A site made of strand edges and loops poses a mixed chemical problem: a binder must cover nonpolar side chains while accommodating nearby charges and exposed backbone groups. Here that site belonged to a cupin type-2 domain-containing protein, and the binder was an 80-residue minibinder that engaged it with two helices. All structures and effects on binding below came from computation, not experiment.

Target sequence: MAIPHVTPGQAIDIRPSADDPDGARTVALFKSRDLEVMRLVLTAGKALPPHKVAHEITIQCISGALAVTTDAGRHQLQAGQLLYLDREAVHDVLALEDAMALVTVVLP

Starting binder: ASPLIRKIYDELMDTAIDMMNTLFDYDGMMNDIERKIKNGESSKPVAELRAEHKAVEKIYEKNAKKFQAHMEVTNEVAKQ

Each mutant was built on and compared with the baseline, the best design up to that point. Mutations always refer to the binder.

T74V replaced a second-helix threonine that had no lasting contact with the target. The modelled interaction was essentially unchanged, and the starting design remained the baseline. Valine made no steady contact either.

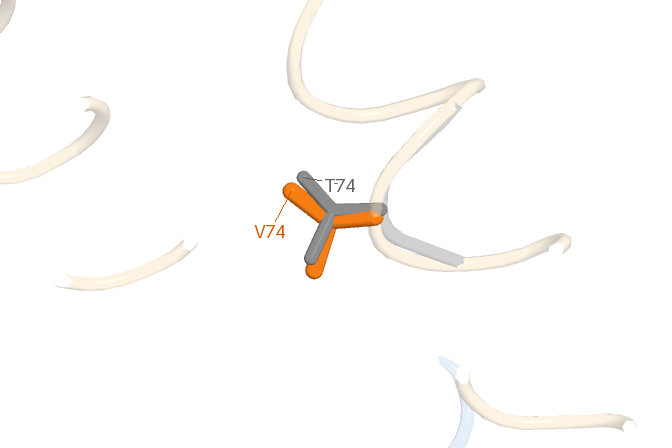
T74V, with the old side chain gray and the new one orange; target residues, blue in these close-ups, are too distant to appear here. Dashes in these pictures mark polar contacts in a single prediction; some don't hold up in repeat predictions, and the text doesn't count them.

N31Q lengthened a first-helix asparagine that lacked a steady partner. The mutation was computed to be favorable and entered the baseline. Gln31 hydrogen-bonded to the backbone of target Ala44, presumably reaching it through the extra methylene, though that bond need not explain the whole gain.

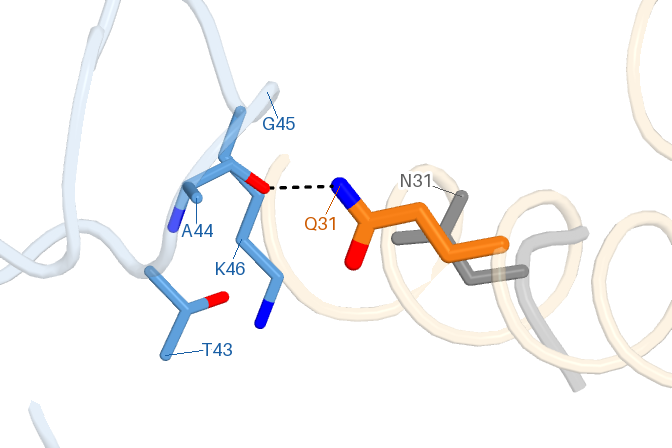
N31Q beside target Thr43, Ala44, Gly45 and Lys46.

R6L and F67R came together. In the first helix, Arg6 had hydrogen-bonded to the backbone of target Ser32 and Arg33 and touched Leu107; in the second, Phe67 had rested against target Pro49 and His51. The modelled interaction got far weaker. No reliable pose emerged, so contacts could not show which mutation was responsible.

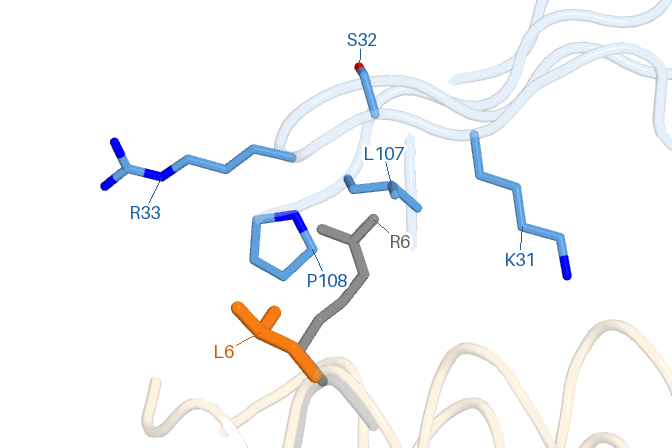
R6L with target Ser32, Arg33 and Leu107.

R6Y and F67H put aromatic rings at those same positions. This pair was computed to be strongly unfavorable. Tyr6 touched target Ile3 instead, His67 kept only His51, and binder Gln68 lost its hold on target Pro49 and Pro50. A smaller, more polar ring at 67 may have covered this loop poorly.

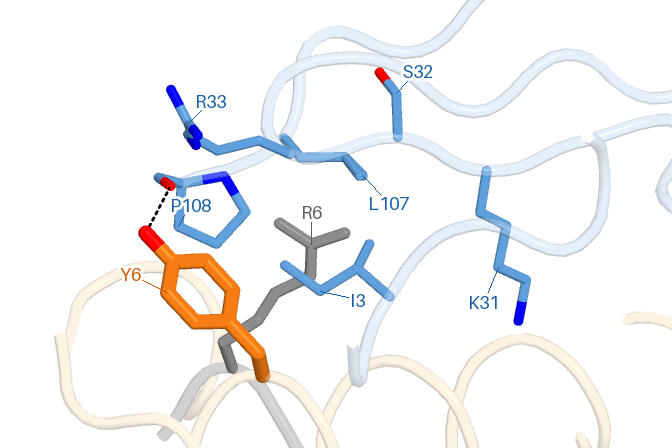
R6Y with target Ile3, Ser32, Arg33 and Leu107.

A78K altered a second-helix alanine lying against target Pro108. The modelled interaction weakened. Lysine lay along target Ala54 and His55, giving up the proline and finding no salt bridge, which suggested that a compact side chain fitted better.

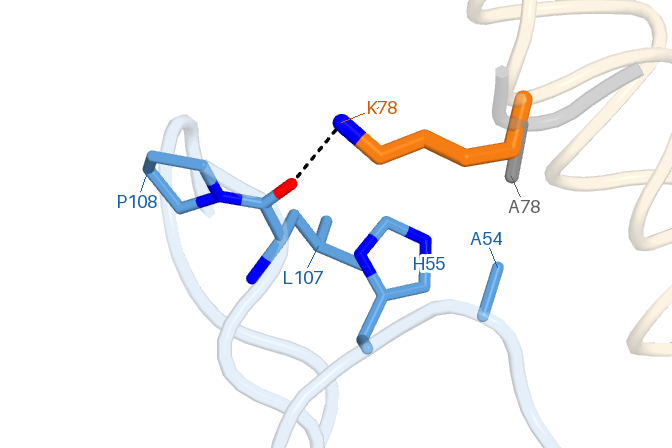
A78K near target Ala54, His55 and Pro108.

A1W enlarged the N-terminal alanine, another neighbor of target Pro108, while Q31N shortened the glutamine bonded to target Ala44. Together they were computed to be very unfavorable. Trp1 spread over target His55, Leu107 and Pro108, but binder Tyr9 lost Pro108 and Asn31 only grazed Ala44. Undoing the earlier gain probably contributed, and tryptophan may have crowded its neighbors.

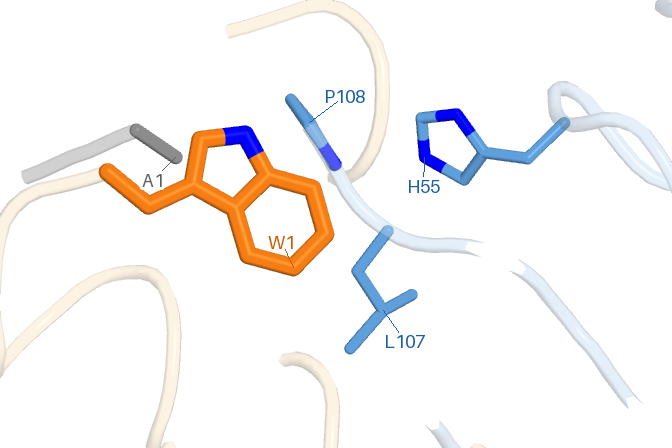
A1W with target His55, Leu107 and Pro108.

D27Q changed a first-helix aspartate that touched target Lys46 and bonded to the Ala47 backbone, and A64W changed a second-helix alanine beside target Pro49. The modelled interaction got stronger, and both were carried forward. Gln27 preserved the aspartate's contacts, while Trp64 covered target Leu48, Pro49 and Pro50. Added nonpolar burial was plausible, but neither mutation was tested alone.

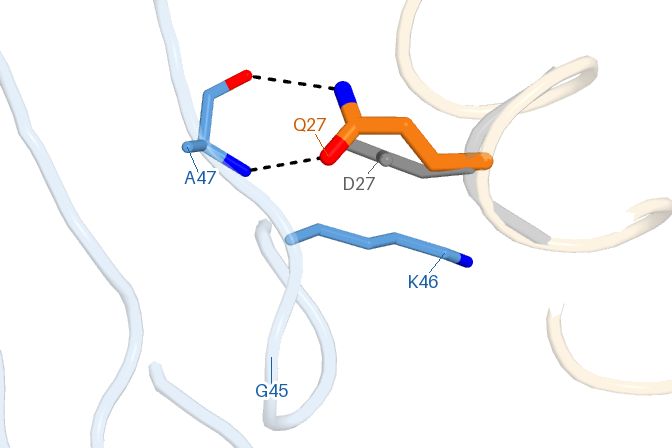
D27Q beside target Gly45, Lys46 and Ala47.

W64A took that tryptophan off target Leu48 through Pro50. It came with N75F, at a second-helix asparagine that touched target Lys52, Val53 and Ala54 and bonded to the Ala54 backbone. The combination was computed to be favorable and became the baseline. Ala64 only brushed Pro49, while Phe75 lay against Lys52, Val53, Ala54 and Glu88. The ring's broad surface probably outweighed the lost hydrogen bond, although the reversion might also have helped.

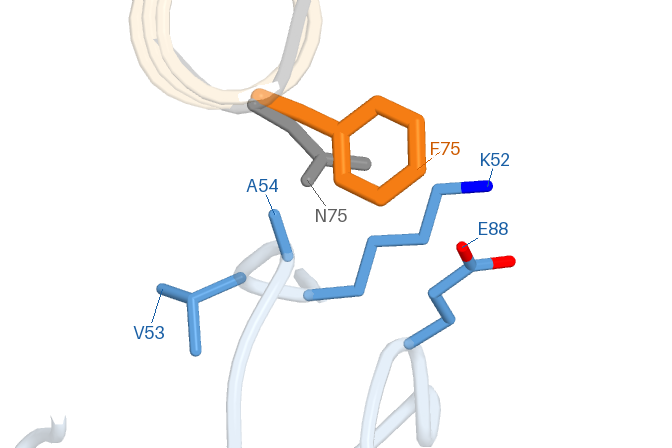
N75F against target Lys52, Val53, Ala54 and Glu88.

G28W replaced a first-helix glycine at the fringe of target Lys46, and A78E replaced the alanine against target Pro108. A weaker modelled interaction resulted. Trp28 hardly engaged the target, whereas Glu78 kept Pro108 and hydrogen-bonded to Ala54 and His55. More contacts were not enough, perhaps because sheltering a charge from water is costly, though the tryptophan could also have been responsible.

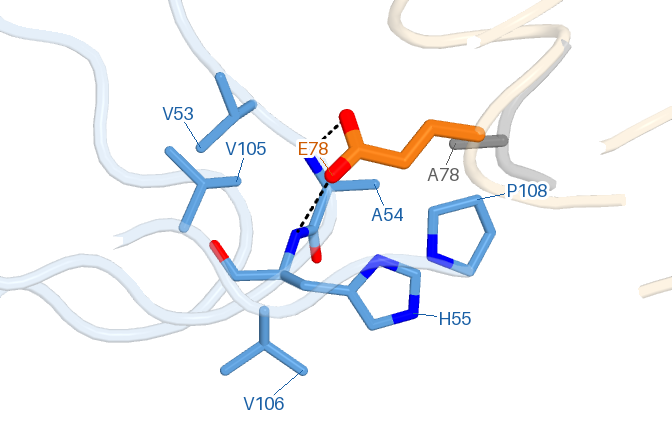
A78E with target Val53, Ala54, His55 and Pro108.

L23K put a charge in place of a first-helix leucine on target Pro49, and Q31F replaced the glutamine that now touched target Lys46 as well as Ala44. The pair was computed to be highly unfavorable. The binder adopted a different pose, with Lys23 disengaged and Phe31 against target His51, Lys52 and Val90. Losing the leucine's nonpolar contact, or offering a competing ring, may have driven the move.

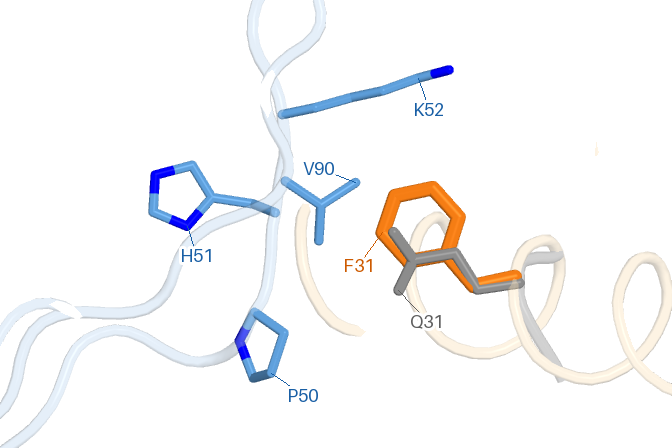
Q31F near target His51, Lys52 and Val90, with the old binder laid onto the new pose.

R6Q removed the arginine bonded to the backbone of target Ser32 and Arg33, and L23M exchanged the leucine on target Pro49. The modelled interaction stayed about as strong, and neither was retained. Met23 still covered the proline, while Gln6 only skimmed target Arg33 and Pro108. The arginine's hydrogen bonds appeared dispensable.

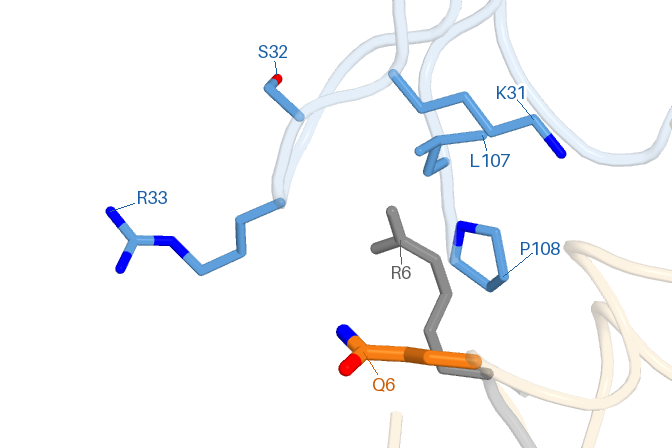
R6Q with target Ser32, Arg33 and Pro108.

Q31A trimmed the side chain that reached target Ala44 and Lys46. It was computed to be roughly neutral, leaving the baseline in place. Ala31 had no steady contact, so the hydrogen bond was apparently unnecessary in this background. The earlier gain might partly have reflected removing asparagine, which suits helices less well than glutamine or alanine.

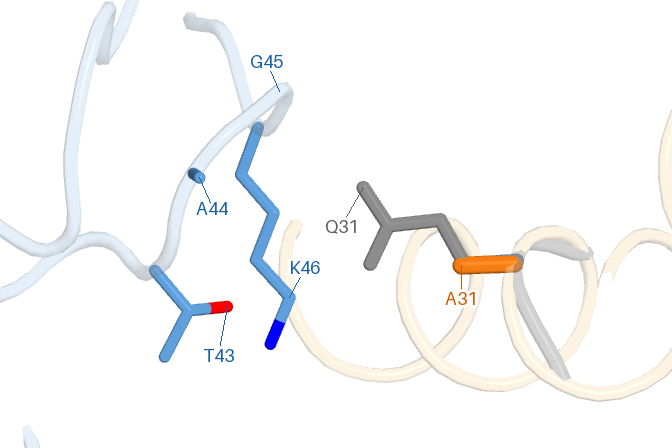
Q31A beside target Ala44 and Lys46.

A1G removed the methyl touching target Pro108, and F24A removed a first-helix ring nestled among target Leu40, Leu42, Lys46 and Leu48. Little changed in the modelled interaction, and the baseline stood. Gly1 lost its contact and Ala24 only grazed Lys46. The contacts did not explain why so much nonpolar packing could be spared.

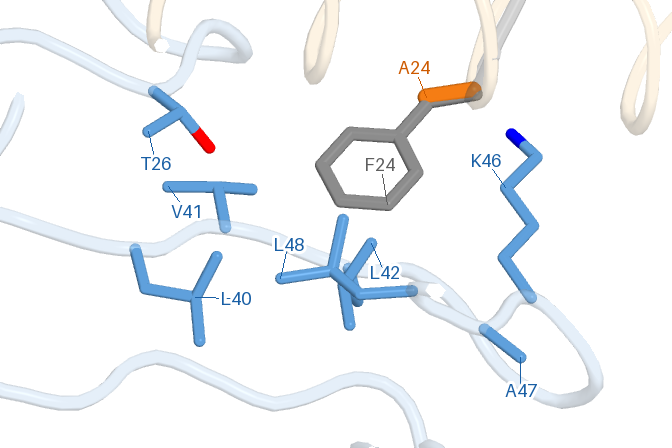
F24A with target Leu40, Leu42, Lys46 and Leu48.

D25S replaced a first-helix aspartate salt-bridged to target Arg25, and F67S replaced the ring on target Pro49 and His51. The modelled interaction became much weaker. Ser25 had no steady partner, Ser67 bonded to the target Pro50 backbone, and the pose shifted, drawing binder Ile17 off target Val27 and Met38. Both losses may have mattered, but Phe67 was the common thread with the two earlier mutants that replaced it.

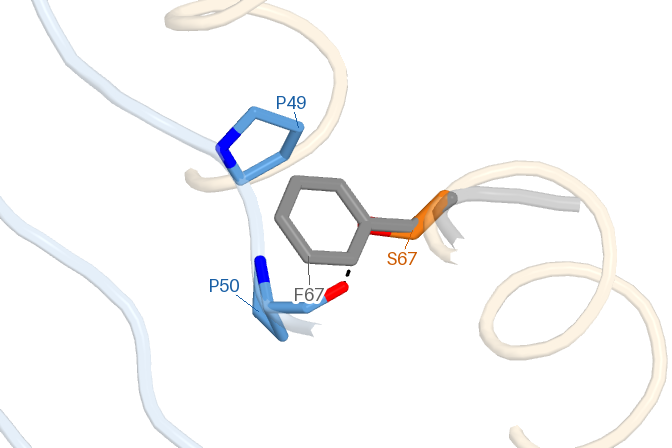
F67S near target Pro49 and Pro50, with the old binder laid onto the new pose.

R6M changed only the arginine contacting target Ser32, Arg33 and Leu107. Its computed effect was about neutral, and it was not kept. Met6 leaned on target Leu107 and Pro108 without the hydrogen bonds. This tolerance cast further suspicion on position 67 in the earlier paired mutants.

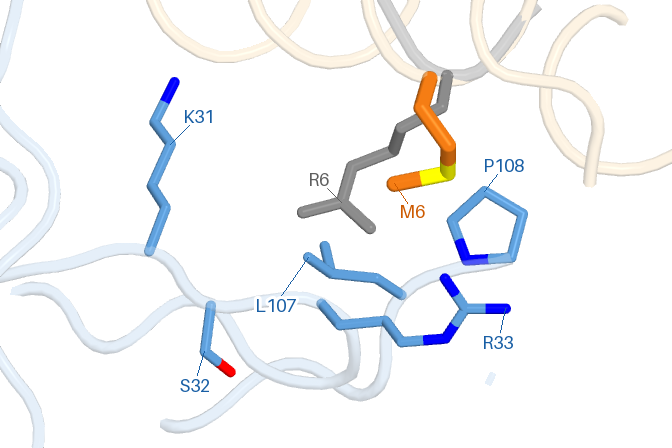
R6M with target Ser32, Arg33, Leu107 and Pro108.

Q31E placed a negative charge where glutamine had met target Ala44 and Lys46. The modelled interaction held roughly level, so glutamine stayed. Glu31 traded the backbone bond for a salt bridge with Lys46, possibly an even exchange at a position that seemed to demand neither.

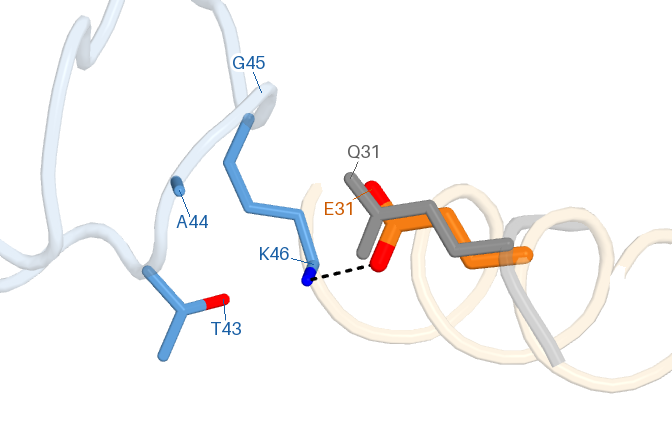
Q31E beside target Ala44 and Lys46.

I17T altered a first-helix isoleucine on target Thr26, Val27, Ala28 and Met38, while Q27S shortened the glutamine at target Lys46 and Ala47. These were computed to be strongly unfavorable together. Ser27 kept the glutamine's contacts, but Thr17 lost Val27 and Ala28. A hydroxyl on this largely nonpolar patch was the likelier cause, though it was not isolated.

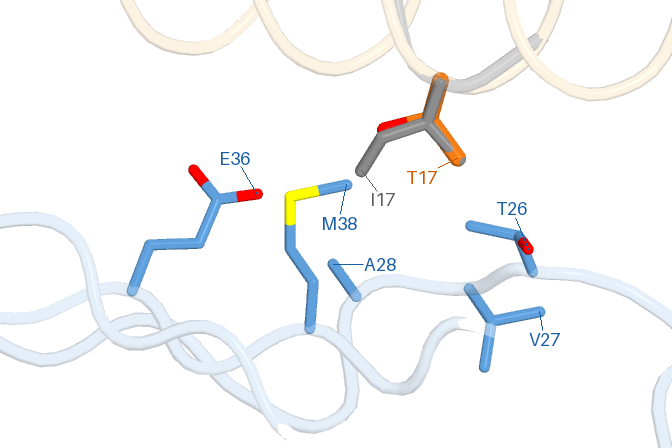
I17T with target Thr26, Val27, Ala28 and Met38.

A1H replaced the alanine at target Pro108, and I17V shortened the isoleucine on that same patch. The modelled interaction was little affected, and neither was adopted. His1 made no steady contact, while Val17 lost only target Ala28. Because valine resembles threonine in shape, the contrast suggested that nonpolar character mattered more here than length.

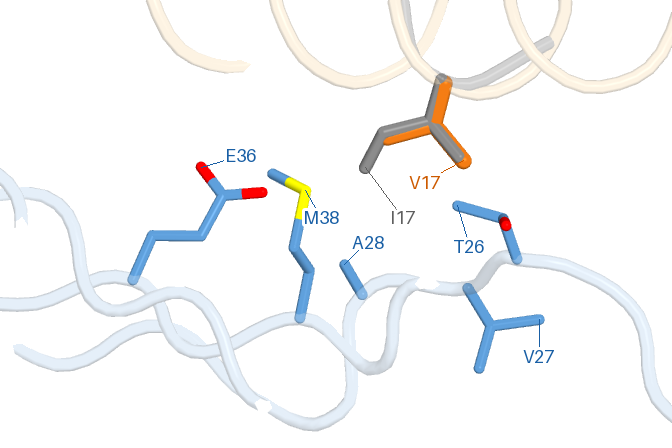
I17V with target Thr26, Val27, Ala28 and Met38.

The best design overall carried D27Q, N31Q and N75F. Its modelled interaction was far stronger than the starting design's, and its interface was predicted with confidence.

Final binder: ASPLIRKIYDELMDTAIDMMNTLFDYQGMMQDIERKIKNGESSKPVAELRAEHKAVEKIYEKNAKKFQAHMEVTFEVAKQ

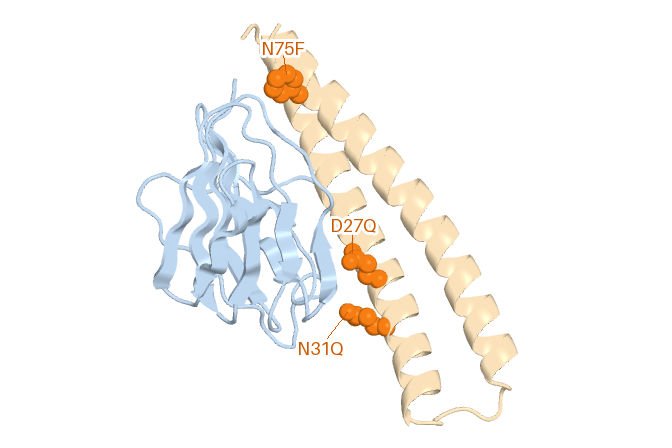
The final complex, with the target pale blue, the binder pale orange and the side chains that differ from the start as orange spheres.

For this target, the predictions favored nonpolar coverage at a few binder positions: phenylalanine at 67 over target Pro49 and His51, isoleucine or valine at 17 on the patch around target Val27 and Met38, and leucine or methionine at 23 against target Pro49. They also favored phenylalanine at 75 along target Lys52 through Ala54. These preferences were inferred from paired mutations. Glutamine at 27 and 31 suited the stretch from target Ala44 to Ala47, although 31 also accepted alanine or glutamate. Binder Arg6 and, surprisingly, Phe24 appeared replaceable.

The predictions argued for keeping alanine rather than a long charged side chain at 78, and against polar replacements at 17, 23 and 67 or asparagine at 31. Tryptophan at 1 or 28 and phenylalanine at 31 appeared only in mutants computed to be unfavorable, and the salt bridge between binder Asp25 and target Arg25 was never shown to be expendable.